# Designing a minibinder for an archaeal type III secretion system chaperone

Target chaperone: MLNGEGEICLLIDKVASLLDEAGLKYVRQKDAIVMHWETDYFNDLTVVVLTSPDEKWLFMVAWLANVSEIPEESRLSLFYMLLKENFRQNGIKYGVDNDDTLFVSVETADTDLTTEEIKRYVLHLVNACDKFVEITKGT

Starting minibinder: NEKDEKFYKKFKKLFKKAQKLEEQIDEVAEKLKDAKASDDGDEEEEKALQAQLFDLYRRYSRVRLKMQNLKSEYSQ

Here is the predicted structure of the unmutated complex.
């Protein structure tokens, strides 16, 4: 988007506009978006939207548990089921970060986004967080 | 009543942690926004700031979950 006034069009600003169009609530930080969701398993699930420094990637992330909170005897089974879920699901991933925090994310390099796509990504991520809880109970 | 005092004390500590993290997030987010807008942008600085922001949001999200769990233990 170009105009004669030198307007800066950051990806995070575009996402905020799409969330407004979708009627979704969020809190705008300077370089991030934070959402709070009530779900079947979470009364206050935090979802964070971030962009890469080069403005080429959009990330939506939720952090769910530290590995240390998972009983040692359940860890292999849980990780295996999460890896299978990564194969079954499209466009999301479960993972463990460098501080042993289990997370789920949506990551995309498609910056030509629509309101419907943003809404679908967010809902998919939120549903994946509830699925994590269901999987954990199964182990 | 003793149960209520324990809940309030624990919740207040978590609430203060969340507030502190929010302040830190604001500071790092501002630095990152300024770094992205700069013509003299330093890719390593931007990556370091983004890593800091990611870590801060991870810690903040976990505090929020602890607060949720605490509420559930004492209210429902």
């Amino acid at each position: 988007m170009l105009n004669g006034e030198g307007e800066i069009c950051l990806l995070i600003d575009k996402v905020a506009s799409l969330l407004d169009e979708a009627g979704l609530k969020y809190v705008r930080q300077k370089d991030a978006i934070v959402m709070h969701w009530e779900t079947d398993y979470f009364n206050d699930l935090t979802v964070v939207v971030l962009t890469s420094p080069d403005e080429k990637w959009l990330f939506m992330v939720a952090w769910l548990a530290n590995v240390s909170e998972i009983p040692e005897e359940s860890r292999l089974s849980l990780f295996y089921m999460l890896l299978k879920e990564n194969f079954r699901q499209n466009g999301i991933k479960y993972g463990v970060d460098n501080d042993d925090t289990l997370f789920v994310s949506v990551e995309t390099a498609d910056t030509d986004l629509t309101t419907e796509e943003i809404k679908r990504y967010v809902l998919h991520l939120v549903n994946a967080c509830d699925k994590f809880v269901e999987i954990t109970k199964g182990t | 009543n003793e149960k209520d005092e324990k809940f309030y004390k624990k919740f207040k500590k978590l609430f203060k942690k969340a507030q502190k993290l929010e302040e830190q997030i604001d500071e790092v987010a501002e630095k990152l926004k300024d770094a992205k807008a700069s013509d003299d942008g330093d890719e390593e600085e931007e990556k370091a700031l983004q890593a800091q922001l990611f870590d801060l949001y991870r810690r903040y999200s976990r505090v929020r979950l602890k607060m949720q769990n605490l509420k559930s233990e004492y209210s429902q």

The site spans the target's strands and adjoining loops. It includes nonpolar residues such as Val48, Leu50 and Trp63, and acidic ones such as Asp31, Asp44, Asp97 and Asp99. The 76-residue binder meets it with two helices. All structures and verdicts on binding here come from computation, not from experimental measurement.

Each variant makes its replacements in the binder and is compared with the best design so far, initially the starting sequence.

## The second helix and the target's strands

What happens when Phe11Tyr is paired with Arg62Phe?

Prediction: Affinity falls sharply, and the variant has no reliable modelled position on the target. Binder Phe11, in the first helix, has no stable contact to lose. Arg62, in the second, hydrogen-bonds to the backbone of target Leu64, rests on Ala65 and forms a salt bridge with Glu69. Phenylalanine cannot make those polar links, but the pairing leaves the cause open.

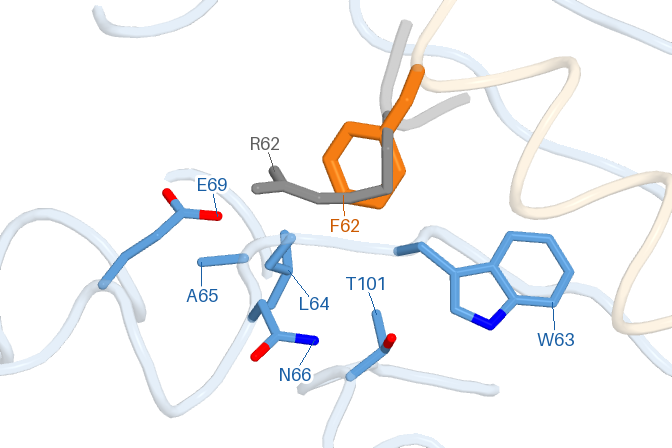
Arg62Phe near target Trp63, Leu64, Ala65 and Glu69, with the old side chain gray, the new one orange and target residues blue. In every panel, a dashed line is a polar contact in that particular model; the text goes by what most predictions agree on, which may be fewer bonds.

How do Ile25Leu, Arg58Leu and Tyr60Gln fare together?

Prediction: Binding is computed to be far weaker, with no dependable placement. Binder Ile25 and Tyr60 only graze the target. Arg58, however, lies against target Trp63 and Thr101 and forms salt bridges with Asp97 and Asp99, so losing its charge is the likeliest cause.

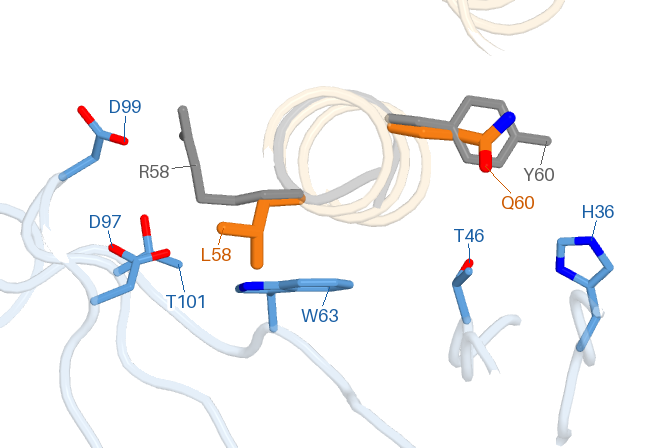
Arg58Leu and Tyr60Gln overlaid on the earlier pose, near target His36, Thr46, Trp63, Asp97 and Asp99.

What is the effect of Phe54Tyr with Arg62His?

Prediction: The pair is computed to be strongly unfavorable, leaving the binder's position uncertain. Binder Phe54 rests on target Trp63, where an added hydroxyl may be hard to accommodate. Histidine also lacks Arg62's reach toward target Glu69. Their effects cannot be separated.

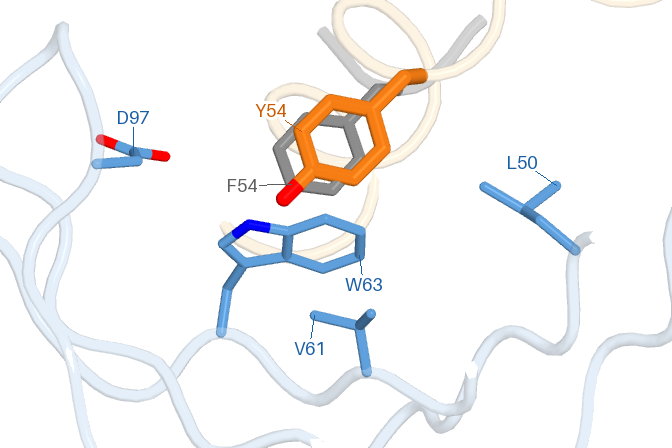
Phe54Tyr beside target Leu50, Val61, Trp63 and Asp97.

## The first helix and the Lys30 loop

What do Ala29Gln and Lys33Gln do?

Prediction: Predicted affinity is higher, and this becomes the best design so far. Binder Ala29 hardly reaches the target, whereas glutamine hydrogen-bonds to the backbone of target Gln29 and lies against Lys30. Binder Lys33 sits near the like charge of target Arg28. Neutral Gln33 removes that likely repulsion, stays against Lys30 and hydrogen-bonds to Asp31. Binder Tyr57 also gains a hydrogen bond to target Gln29, although binder Glu30 loses its salt bridge with Lys30.

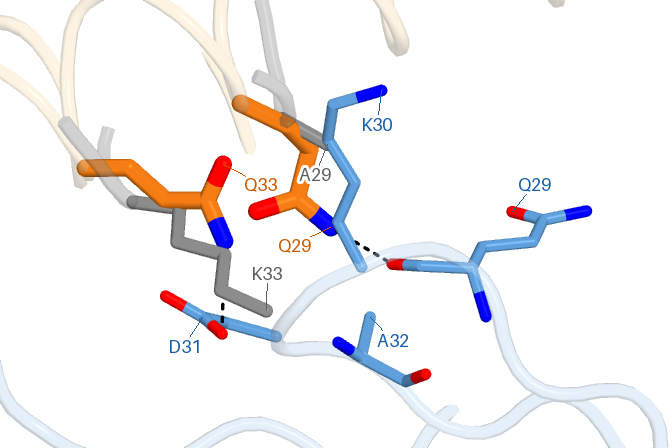
Ala29Gln and Lys33Gln beside target Gln29, Lys30 and Asp31.

## Around Trp63, Asp97 and Asp44

Where does Phe54Glu with Arg58Met lead?

Prediction: Predicted binding is much weaker, and no convincing complex emerges. Binder Phe54 now nestles among target Leu50, Phe59 and Trp63, a nonpolar setting that probably suits a carboxylate poorly. Methionine keeps much of Arg58's length but cannot form its salt bridges.

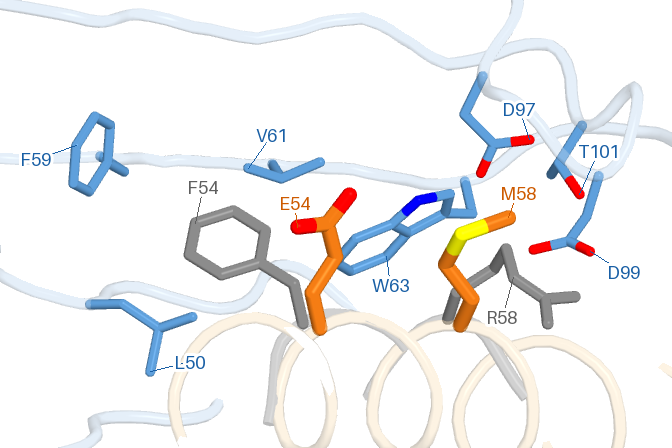
Phe54Glu and Arg58Met overlaid on the earlier pose, near target Leu50, Phe59, Trp63, Asp97 and Asp99.

What follows from Gln50Lys and Arg58Glu?

Prediction: The pair is predicted to diminish binding greatly, with no settled arrangement. Binder Gln50 hydrogen-bonds to the backbone of target Thr51 and touches Pro53, contacts that lysine may disturb. Glu58 would face target Asp97 and Asp99, presumably turning attraction into repulsion.

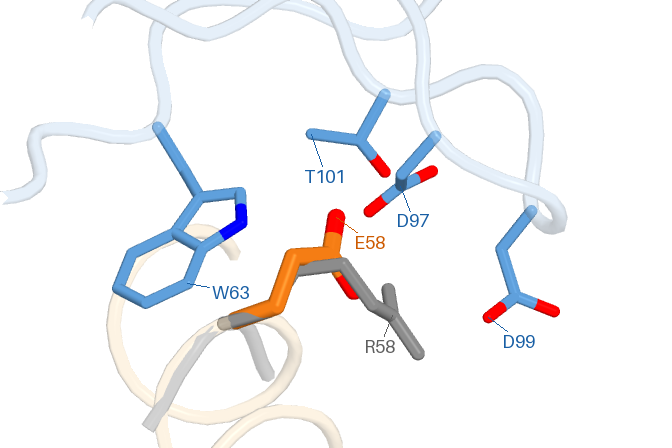
Arg58Glu overlaid on the earlier pose, near target Trp63, Asp97 and Asp99.

How does the design respond to Tyr57Asn and Arg64Lys?

Prediction: Predicted affinity falls steeply, and the binder cannot be placed with confidence. Binder Tyr57 covers target Ala32, Val34, Val48, Leu50 and Trp63, a patch that small, polar asparagine is unlikely to fill. Lysine preserves Arg64's charge but may not reproduce its fit against target His36 and Asp44.

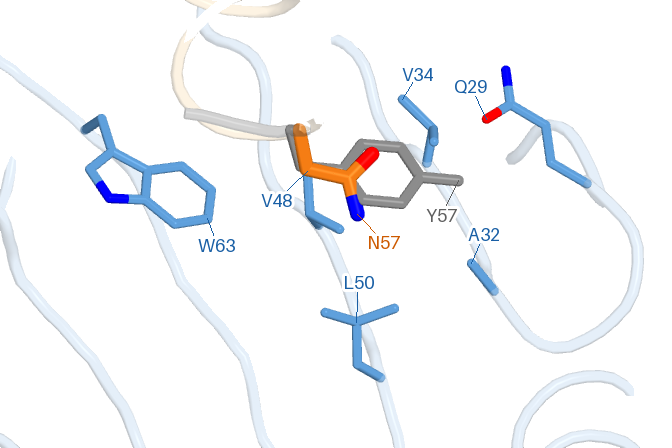
Tyr57Asn overlaid on the earlier pose, near target Ala32, Val34, Val48, Leu50 and Trp63.

What comes of Glu30Asp with Gln68Thr?

Prediction: Predicted affinity is lower. Binder Asp30 forms a salt bridge with target Lys30, which Glu30 only brushes. However, Gln68 rests on target Phe42 and hydrogen-bonds to the backbone of Asn43 and Asp44. The shorter threonine touches Asn43 and Asp44 but loses Phe42 and those bonds, which may outweigh the gain.

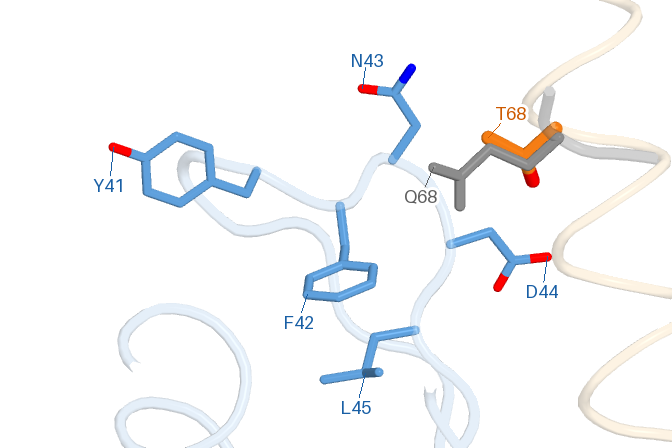
Gln68Thr beside target Phe42, Asn43 and Asp44.

What happens with Asp55Leu and Tyr57Arg?

Prediction: The combination is computed to be highly unfavorable and gives no trustworthy pose. Leucine removes binder Asp55's negative charge near target Asp99, which could help. Arginine, though, replaces Tyr57's ring with a charged group over nonpolar strand residues, probably the greater effect.

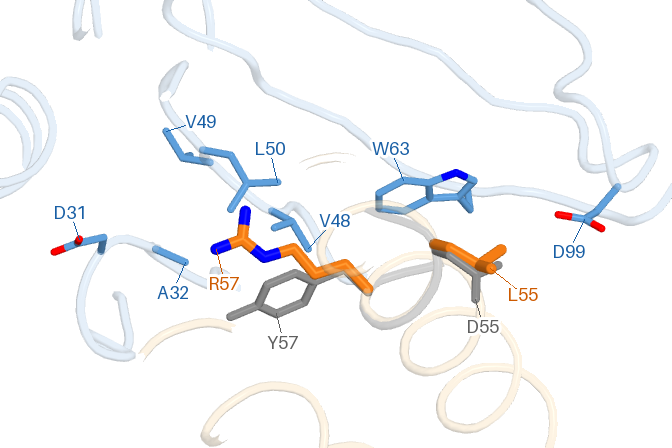
Asp55Leu and Tyr57Arg overlaid on the earlier pose, near target Val48, Leu50, Trp63 and Asp99.

## Both helices, from Asp31 to Thr101

How do Leu32Trp and Ser61Arg affect the design?

Prediction: Predicted binding is far weaker, and the binder's placement becomes unclear. Binder Leu32 makes no lasting contact, while little Ser61 sits against target Thr46 and Trp63. Arginine plausibly crowds that space, though the bulky tryptophan may also contribute.

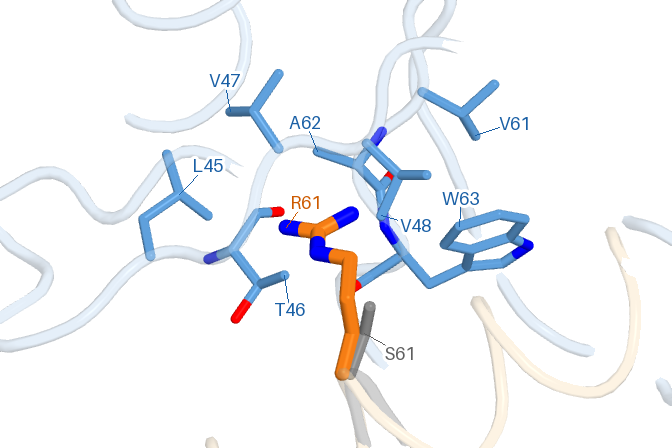
Ser61Arg overlaid on the earlier pose, near target Thr46, Val48 and Trp63.

What is the result of Ile25Leu with Gln29Asn?

Prediction: Predicted affinity falls. Either side chain at binder position 25 merely skims target Gln29. Shortening binder Gln29 gives up its packing on target Lys30, but asparagine hydrogen-bonds to target Gln29 and the Asp31 backbone, and binder Glu30 regains its salt bridge. The contacts do not readily explain the decline.

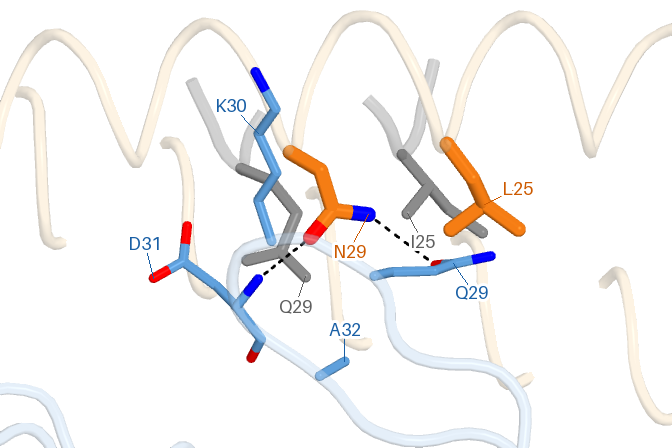
Ile25Leu and Gln29Asn beside target Gln29, Lys30 and Asp31.

What do Leu32Tyr and Arg58Lys do together?

Prediction: They are predicted to boost binding, and both are carried forward. Binder Tyr32 reaches target Asp31, where leucine has no consistent contact. Lys58 no longer packs against target Asp99, but keeps both salt bridges and still lies on Trp63 and Thr101. The gain may come from tyrosine's added contact, lysine's fit or both.

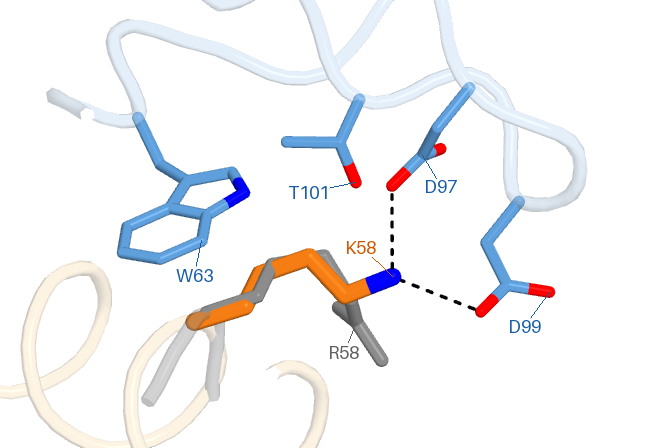
Arg58Lys beside target Trp63, Asp97, Asp99 and Thr101.

How does the pairing of Lys58Ile and Leu65Ile fare?

Prediction: Predicted affinity is much lower, with no credible binding arrangement. Isoleucine at binder position 58 cannot pair with target Asp97 or Asp99. At position 65, its branch near the backbone may alter the packing that leucine makes with target Phe42 and Leu64.

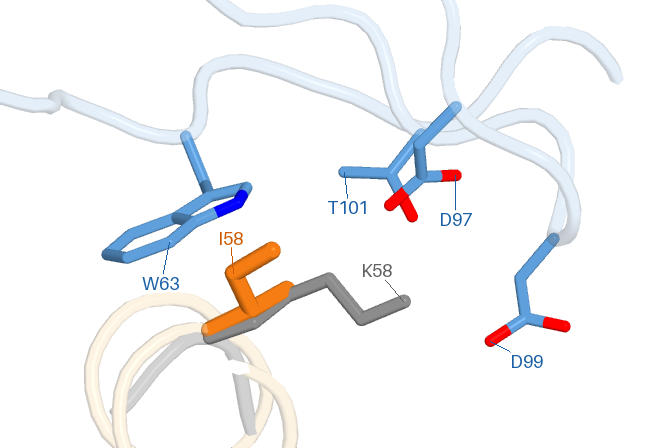
Lys58Ile overlaid on the earlier pose, near target Trp63, Asp97 and Asp99.

What happens when Lys47Trp, Phe54Leu and Arg62Phe are combined?

Prediction: Predicted affinity rises, giving a new best design so far. Binder Trp47 settles against target Ser52 and Pro53, where lysine has no steady partner. Leu54 loses target Phe59 but retains Leu50 and Trp63. Phe62 trades arginine's polar links for packing on target Trp63, Leu64, Ala65 and Thr101, and binder Lys58 gains a hydrogen bond to Thr101.

Broader nonpolar contact is a plausible explanation, though no single replacement can be credited. Arg62Phe also appears in the first variant, so its outcome seems to depend on the accompanying sequence.

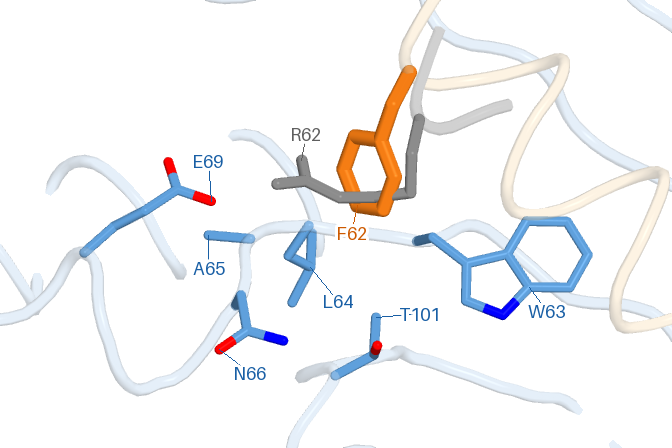
Arg62Phe beside target Trp63, Leu64, Ala65 and Thr101.

What follows from Lys58Gly, Arg64Gln and Leu65Ile?

Prediction: The trio is predicted to diminish binding severely. Binder Gly58 loses both salt bridges and scarcely touches the target. Gln64 gives up arginine's hold on target His36 and Asp44, and Ile65 shifts from target Phe42 and Asp44 to Leu64. Binder Arg59 picks up a salt bridge with Asp99, apparently too little to compensate.

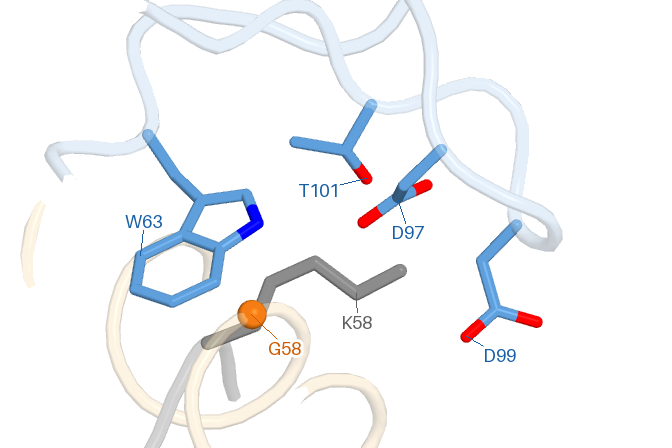
Lys58Gly near target Trp63, Asp97, Asp99 and Thr101.

What is the effect of Leu54Met, Lys58Arg and Arg64Met?

Prediction: Predicted binding is much weaker. Binder Met54 keeps leucine's partners, target Leu50 and Trp63. Arg58 retains the Asp99 salt bridge but lacks lysine's bridge to Asp97 and hydrogen bond to Thr101. Met64 loses the hydrogen bond to target His36 and the salt bridge with Asp44. Since arginine at 58 serves in earlier designs, position 64 is the stronger suspect.

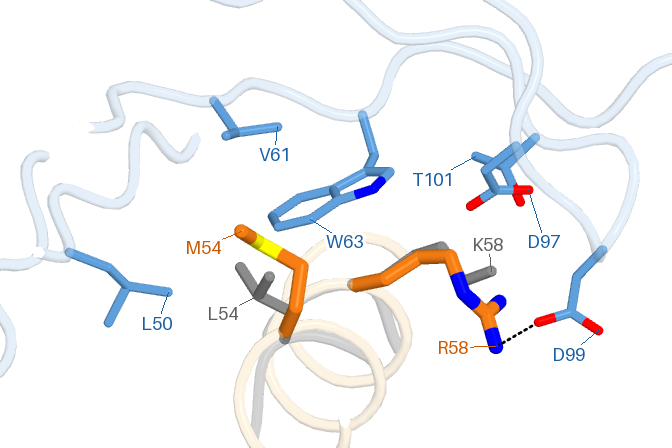
Leu54Met and Lys58Arg beside target Leu50, Trp63, Asp97 and Asp99.

## The whole interface

The best design overall carries Ala29Gln, Leu32Tyr, Lys33Gln, Lys47Trp, Phe54Leu, Arg58Lys and Arg62Phe. Its interface is modelled with confidence, and its predicted affinity is far higher than that of the starting design.

Final minibinder: NEKDEKFYKKFKKLFKKAQKLEEQIDEVQEKYQDAKASDDGDEEEEWALQAQLLDLYKRYSFVRLKMQNLKSEYSQ

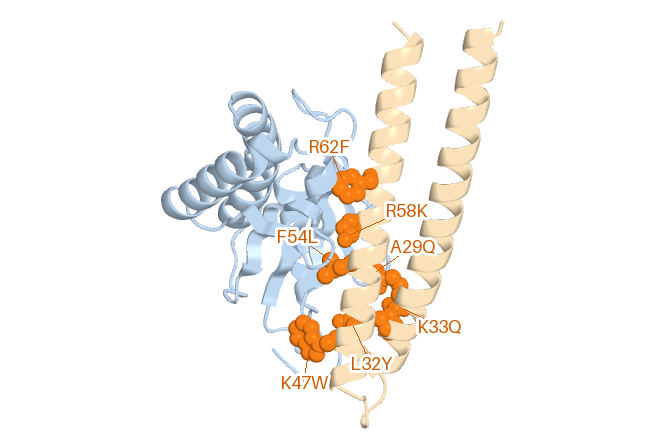
The final complex, with the target pale blue, the binder pale orange and side chains that differ from the start shown as orange spheres.

The predictions favor a nonpolar center flanked by positive charges, although the replacements always come in groups, so individual roles are inferred. Binder Tyr57 supplies a broad ring over the target's strands, Leu54 and Phe62 meet target Trp63, and a small residue at 61 fits against Thr46. Binder position 58 calls for a long, positive side chain facing target Asp97 and Asp99, with lysine in the best design. At 64, arginine is favored for engaging target His36 and Asp44.

At the edges, the predictions favor binder glutamines at 29 and 33 along the target's Lys30 loop, and aromatic rings at 32 and 47 near Asp31 and Pro53. They also favor keeping binder Leu65 and Gln68 along the loop from target Phe42 to Asp44. They argue against neutral or negative side chains at binder position 58, replacing Tyr57 or Arg64, a charged or hydroxyl-bearing residue at 54, and bulk at 61.